# Nanobody design against a Hymenobacter colicin immunity protein

The site on this colicin immunity domain-containing protein from Hymenobacter mixes acidic and basic side chains with exposed hydrophobic ones, spread over helices and loops. A nanobody has to cover the nonpolar patches while leaving the charged groups access to water or a suitable partner. All structures and outcomes here come from computation, and none reflects a measured affinity.

Target sequence: MNEANYRPIIEAYLGQQLSVDAYITAFMRQWKNDRDAQQPTSQQTTSDTLFARMMDRLFTSCDCYDENPEGPVGISESTLRDEVALFHPILWD

Starting nanobody: QVQLQESGGGLVQAGGSLRLSCAASGSTSNINWMGWYRQAPGKQREFVAISGFKRKDYAGSVKGRFTISRDNAKNTVYLQMNSLEPEDTAVYYCNVNVDFLHYWGQGTQVTVSA

This is the structural model for those sequences.
Amino acid sequence: MNEANYRPIIEAYLGQQLSVDAYITAFMRQWKNDRDAQQPTSQQTTSDTLFARMMDRLFTSCDCYDENPEGPVGISESTLRDEVALFHPILWD
Amino acid sequence: QVQLQESGGGLVQAGGSLRLSCAASGSTSNINWMGWYRQAPGKQREFVAISGFKRKDYAGSVKGRFTISRDNAKNTVYLQMNSLEPEDTAVYYCNVNVDFLHYWGQGTQVTVSA
Repeated sequence: MNEANYRPIIEAYLGQQLSVDAYITAFMRQWKNDRDAQQPTSQQTTSDTLFARMMDRLFTSCDCYDENPEGPVGISESTLRDEVALFHPILWD
Repeated sequence: QVQLQESGGGLVQAGGSLRLSCAASGSTSNINWMGWYRQAPGKQREFVAISGFKRKDYAGSVKGRFTISRDNAKNTVYLQMNSLEPEDTAVYYCNVNVDFLHYWGQGTQVTVSA
């Protein structure tokens, strides 16, 4: 999983260059590409890098995003954007 | 700790169907996604299908033939496999993400005869 593939997507979203739908499309595509390129081990649990765990969190937020949140699972764009904004300085400051 | 129990594998003729199940137990309060991988003899383990909270995805080789579904009340994921081909022969592994940690099942054998 390469940080250089995620940073432009995240910064373009935070910089208002991508709509939420364009961000989700680009982020989830990159995450799926990394999943498909990875050769998982047979271990019961794997040690992932902090970066990988944070990208898994952002993938889950993309999965939960709903333009019109209904029920307990969906999240708004403002919730998703706040999470991305929180992660950026942790990763790249 | 999370324990995964796969079931539903077996021997089937080409064109047949099987349904795999994987039940998660233990510390399962935050299952983010559940999915399936497979490993054929002499090959690397490969992605088959994933179900998140709202979205699903499939490997290209199984789209239209395999369907993933999830019963959140039972913490169970299913893989309905239709139109099976000999190339689908593999050990199928359940994979779940709980609190952003990955867990793997023991695997269940699927064998598709010509």

Numbering is sequential along each chain, not by an antibody scheme. Each variant is built on the best design so far and compared with it, and all mutations are in the binder.

## 1. F100→Y

F100→Y is expected to make little difference. In CDR3, F100 lies against target D56 and R57. Tyrosine keeps that packing and adds a hydrogen bond to target R57, perhaps gaining no more than it gives up in bonds to water. The starting design stays.

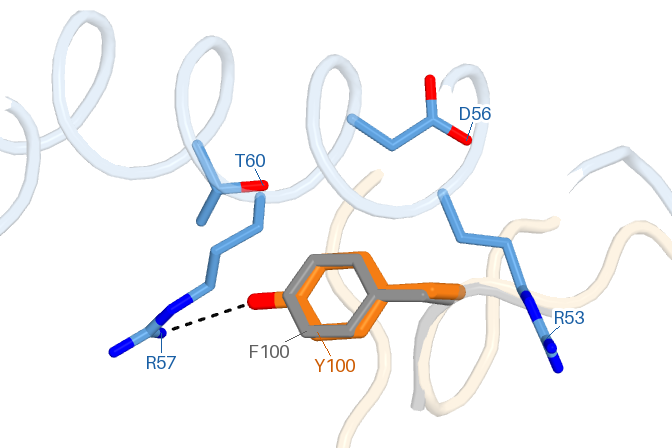
F100→Y near target D56, R57 and T60, with the old side chain gray, the new one orange and target residues blue. Only one of the repeated predictions is pictured each time, with dashes for its possible hydrogen bonds; the text goes by what most predictions agree on, which may be fewer bonds.

## 2. G52→R, F53→Y, F100→L

Together, G52→R, F53→Y and F100→L are expected to hurt badly. The variant has no reliable placement on the target, so its contacts cannot be read. Beforehand, CDR2's G52 only grazes target D63, while F53 covers target T60, C64 and V73. Arginine may be too bulky for the glycine's place, but no mutation is isolated, and all are dropped.

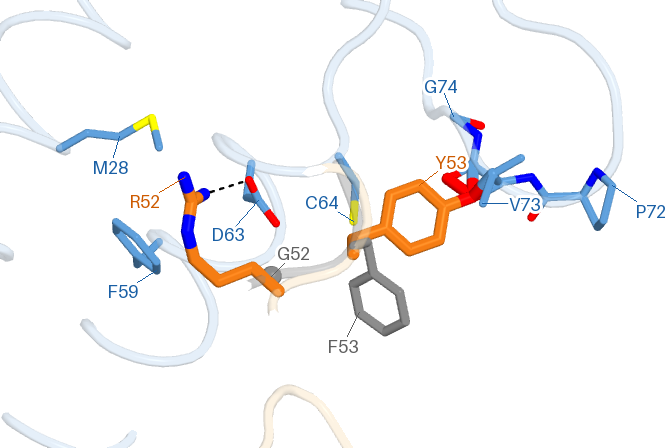
F53→Y and G52→R with target F59, D63, C64 and V73.

## 3. G52→V, R55→G, F100→V

The combination G52→V, R55→G and F100→V is expected to hurt. V52 gains packing on target F59 and D63, but G55 gives up the arginine's contacts with target M28 and D63. V100 lies against target R53 and R57. The binder shifts, separating its Y37 from target P40 and its F53 from target T60. The losses seem to outweigh the gains, and the variant is set aside.

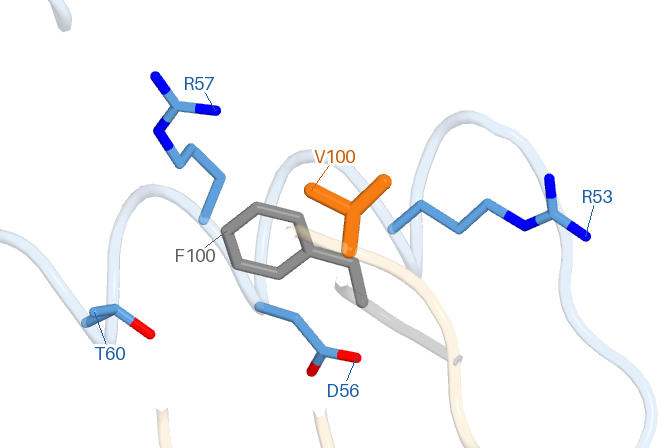
F100→V among target R53, D56, R57 and T60.

## 4. D57→N, F100→R

A large loss is expected from D57→N with F100→R. No dependable pose emerges. In the starting design, CDR2's D57 forms a salt bridge with target R35, which neutral asparagine cannot do. R100 would also bring positive charge near target R53 and R57. Either could be responsible, and neither is kept.

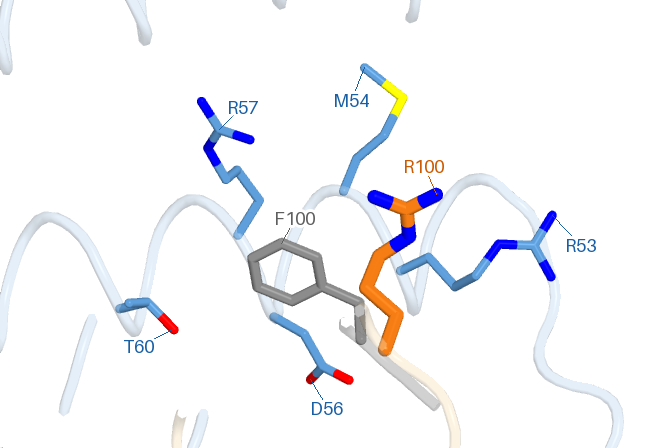
F100→R near target R53, D56 and R57, with the variant laid onto the earlier design's pose.

## 5. R55→F

R55→F is expected to help. This CDR2 residue keeps its packing on target M28 and D63 and its backbone hydrogen bond to D63, and now reaches target F59 too. A ring probably suits the methionine and phenylalanine better than a charged side chain does. The gain comes even though binder W33 leaves target F59 and binder K54 trades its salt bridge with target D66 for a hydrogen bond to the target Y65 backbone. This becomes the best design so far.

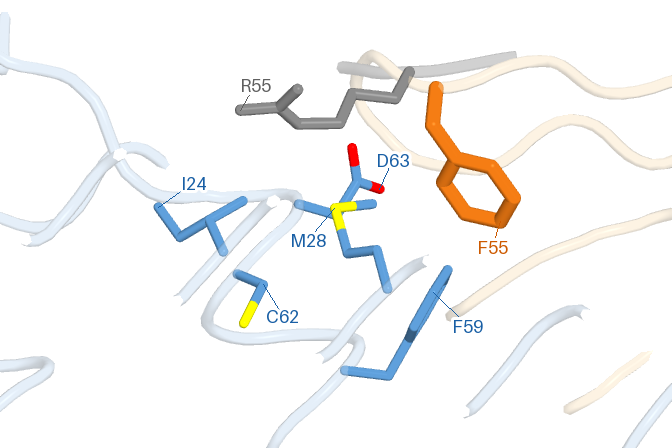
R55→F beside target M28, F59 and D63.

## 6. N32→F, Y103→R

Pairing N32→F with Y103→R is expected to hurt. In CDR1, F32 presses on target T60, which the asparagine only brushes in this design. Position 103 in CDR3 remains marginal, with either side chain just reaching target Q44. These contacts do not explain the loss, and both mutations are discarded.

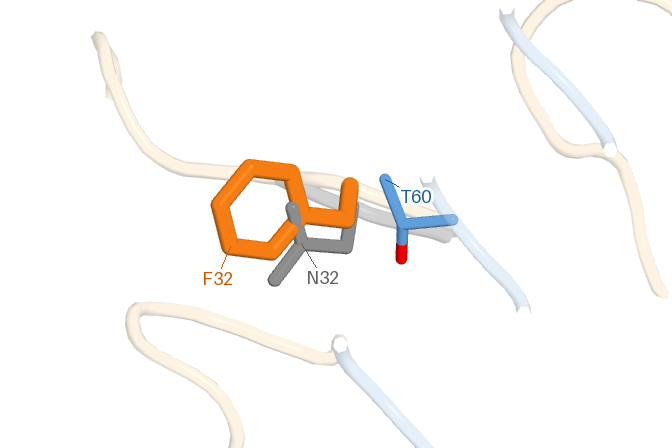
N32→F next to target T60.

## 7. F53→Y, K54→F

F53→Y and K54→F are expected to help as a pair. Y53 stays on target C64 and V73 and regains target T60. F54 loses the lysine's hydrogen bond to the target Y65 backbone but packs against target D63, C64 and V73. Both positions keep their backbone hydrogen bonds to target D63. Fuller cover of the nonpolar cysteine and valine may explain the gain, though neither mutation can be credited alone. Both are carried forward.

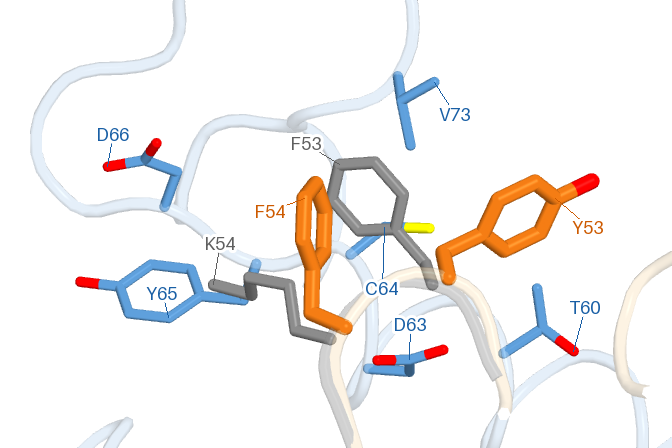
F53→Y and K54→F around target T60, D63, C64 and V73.

## 8. W33→F

W33→F is expected to leave binding about as it is. The smaller CDR1 ring still rests on target W31 and D56, suggesting that the full indole is not essential. Elsewhere, binder N97 gains a hydrogen bond to target D56 and binder L101 meets target R53, with no net benefit. W33 stays.

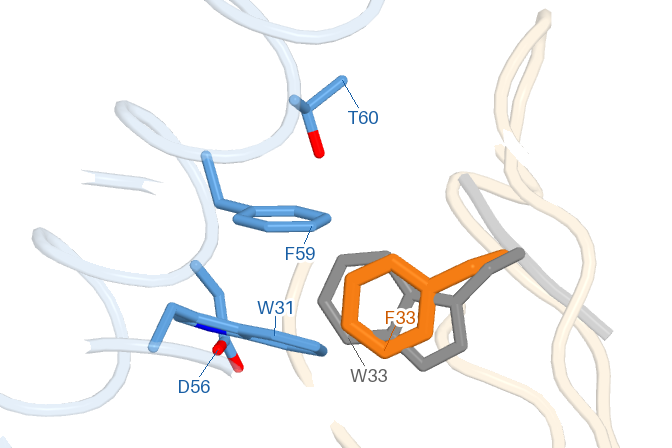
W33→F with target W31, D56 and F59.

## 9. D57→Y, F100→P, H102→Q

D57→Y, F100→P and H102→Q together are expected to hurt severely. Y57 packs on target K32, R35 and D36 and hydrogen bonds to D36, but the salt bridge with target R35 is gone. P100 gives up target D56, R57 and T60 and only skims target R53, while position 102 stays peripheral. Framework residues Y37, R45 and W104 of the binder all lose target P40. Scattered new contacts apparently cannot make up for this, and nothing is kept.

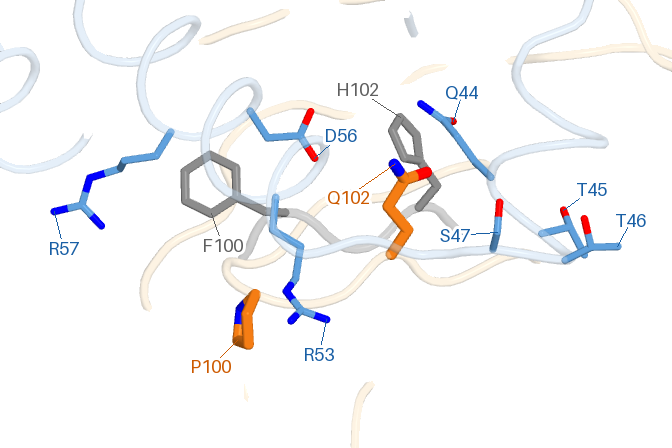
H102→Q and F100→P near target S47, R53, D56 and R57.

## 10. N32→Y

On its own, N32→Y is expected to hurt. Tyrosine packs on target T60, as asparagine does in the best design so far, and finds no further partner. Binder N97 gains a hydrogen bond to target D56 and binder F100 reaches target R53, so the contacts offer no clear cause for the loss. N32 is retained.

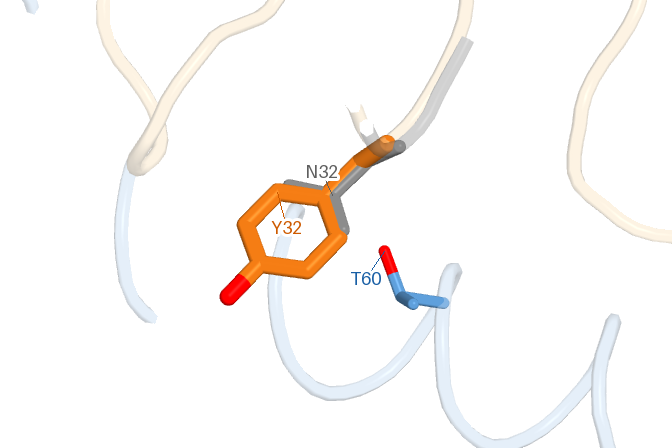
N32→Y next to target T60.

## 11. N32→Y, F100→A, H102→N

Combining N32→Y, F100→A and H102→N is expected to help. Y32 now spreads over target D56, R57 and T60, the surface previously covered by binder F100. A100 and its neighbour L101 lie against target R53, binder N97 hydrogen bonds to target D56, and N102 has only faint contact.

Since N32→Y alone is expected to hurt, its effect depends on the CDR3 changes. A plausible reading is that the rings at binder positions 32 and 100 compete for one surface, and alanine makes room, although H102→N may also contribute. All three enter the best design so far.

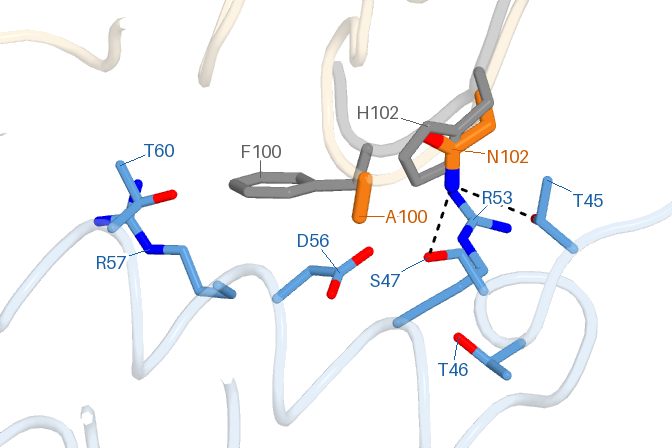
F100→A and H102→N with target S47, R53, D56 and R57.

## 12. I50→V, Y53→D, F55→Q

The set I50→V, Y53→D and F55→Q is expected to hurt. In CDR2, the shorter V50 loses target W31. D53 loses target T60 and places a negative charge close to target D63. Q55 holds on to target M28 but not F59. The backbone hydrogen bonds to target D63 survive, which points to thinner packing and charge repulsion as likely causes. The variant is dropped.

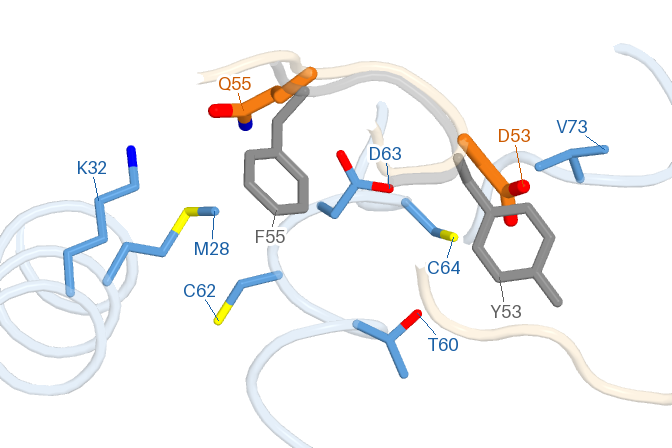
Y53→D and F55→Q near target M28, T60, D63, C64 and V73.

## 13. F54→R, A100→N, N102→T

With F54→R, A100→N and N102→T, a steep drop is expected. R54 makes a salt bridge with target D66 and a hydrogen bond to the target Y65 backbone, but leaves target C64 and V73. N100 and T102 make only glancing contact, and binder Y32 loses target D56. Asparagine may disturb the arrangement that alanine allows, though the blame cannot be assigned. None is carried forward.

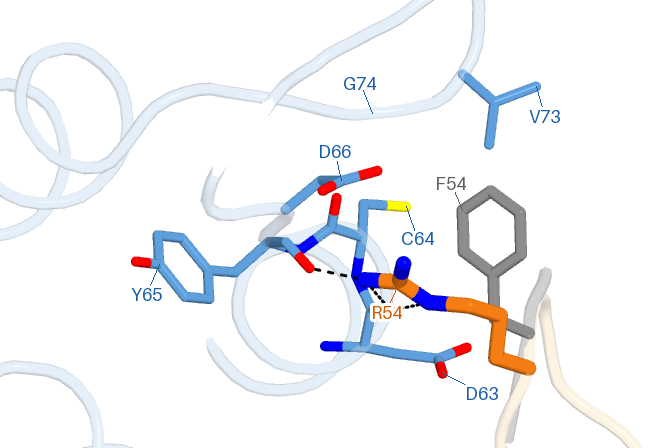
F54→R with target C64, Y65, D66 and V73.

## 14. W33→K, Y53→F

W33→K with Y53→F is expected to hurt. K33 packs on target W31 and F59 and forms a salt bridge with target D56, while binder Y32 loses its contact with that aspartate. F53 makes the same contacts as the tyrosine. Suspicion therefore falls on the lysine, whose charge may be costly to bury beside aromatic rings, but it is not tested alone. Both mutations are left behind.

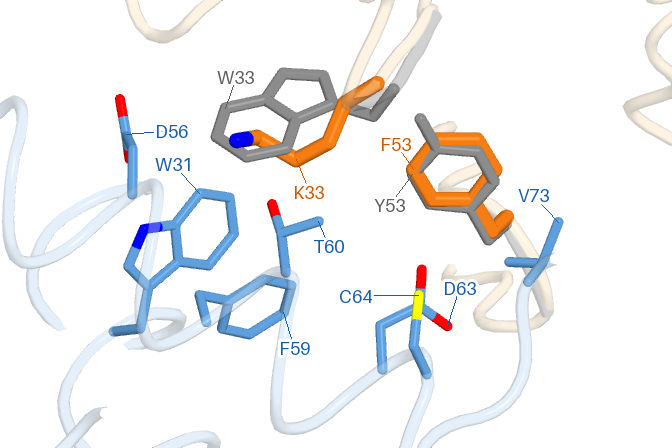
Y53→F and W33→K with target W31, D56, F59, C64 and V73.

## 15. Y32→R, F55→S, D57→S

Y32→R, F55→S and D57→S are expected to hurt greatly. The modelled binder finds no trustworthy pose. The mutations remove the ring on target D56, R57 and T60, the ring on target M28 and F59, and the charged partner of target R35. Their separate costs are unknown, and the best design so far stands.

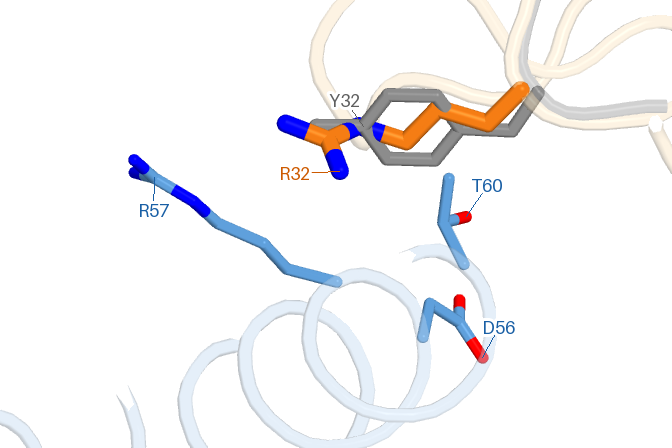
Y32→R near target D56, R57 and T60.

## 16. Y53→G, F54→K

A loss is expected from Y53→G with F54→K. Both backbone hydrogen bonds to target D63 persist, and K54 bonds to the target Y65 backbone. However, neither residue now covers target C64 or V73, suggesting that hydrogen bonds do not replace packing here. The pair is not kept.

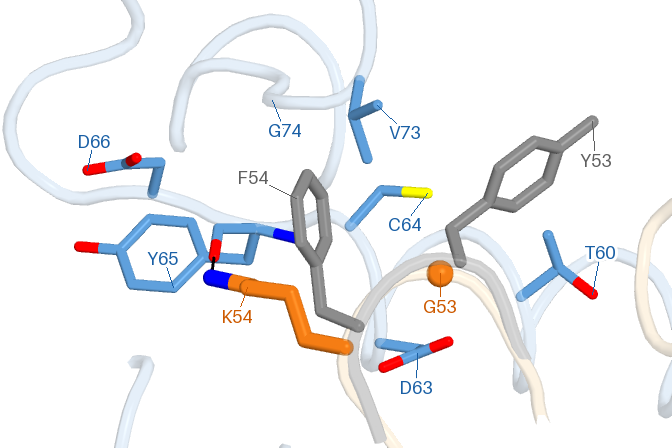
F54→K and Y53→G with target D63, C64, Y65 and V73.

## 17. F54→V

F54→V is expected to have no appreciable effect. Valine keeps the backbone hydrogen bond to target D63 but loses the ring's packing on target D63, C64 and V73. That packing seems dispensable, perhaps because binder Y53 still covers the patch. F54 remains.

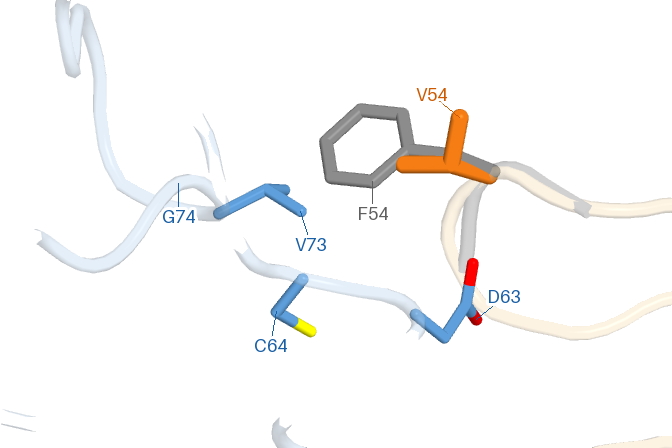
F54→V beside target D63, C64 and V73.

## What the predictions favor

The best design overall is variant 11, carrying N32→Y, F53→Y, K54→F, R55→F, F100→A and H102→N. It is expected to bind far better than the starting nanobody, and its interface is predicted with confidence.

Final nanobody: QVQLQESGGGLVQAGGSLRLSCAASGSTSNIYWMGWYRQAPGKQREFVAISGYFFKDYAGSVKGRFTISRDNAKNTVYLQMNSLEPEDTAVYYCNVNVDALNYWGQGTQVTVSA

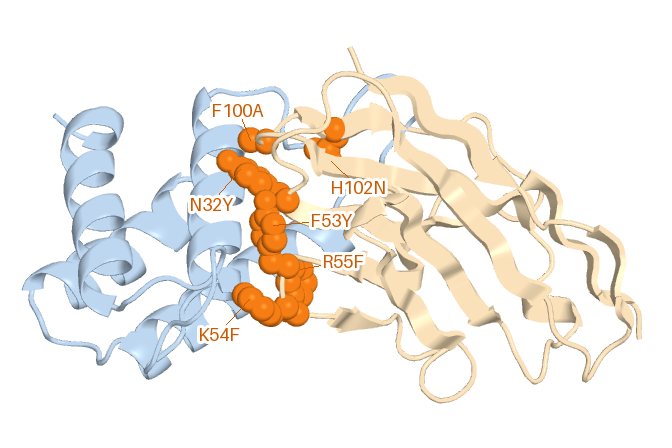
The final complex, with the target pale blue, the binder pale orange and side chains that differ from the start as orange spheres.

The predictions favor a CDR2 whose backbone at positions 53 to 55 hydrogen bonds to target D63, with aromatic side chains at 55 for target M28 and F59 and at 53 for target C64 and V73. Binder position 54 accepts valine as well as phenylalanine. Target W31 is covered by binder I50 and a ring at 33, either tryptophan or phenylalanine.

Target D56, R57 and T60 appear to suit a single ring, with binder Y32 favored in the company of A100 and N102. Binder N97 adds a hydrogen bond to target D56. Framework Y37, R45 and W104 rest on target P40, though their importance is not tested directly.

Binder D57 is best kept opposite target R35, since every variant replacing it is expected to hurt greatly, albeit always alongside other mutations. The predictions also caution against an acid near target D63, competing rings at binder positions 32 and 100, removing both rings at 53 and 54, and trading packing for a new salt bridge.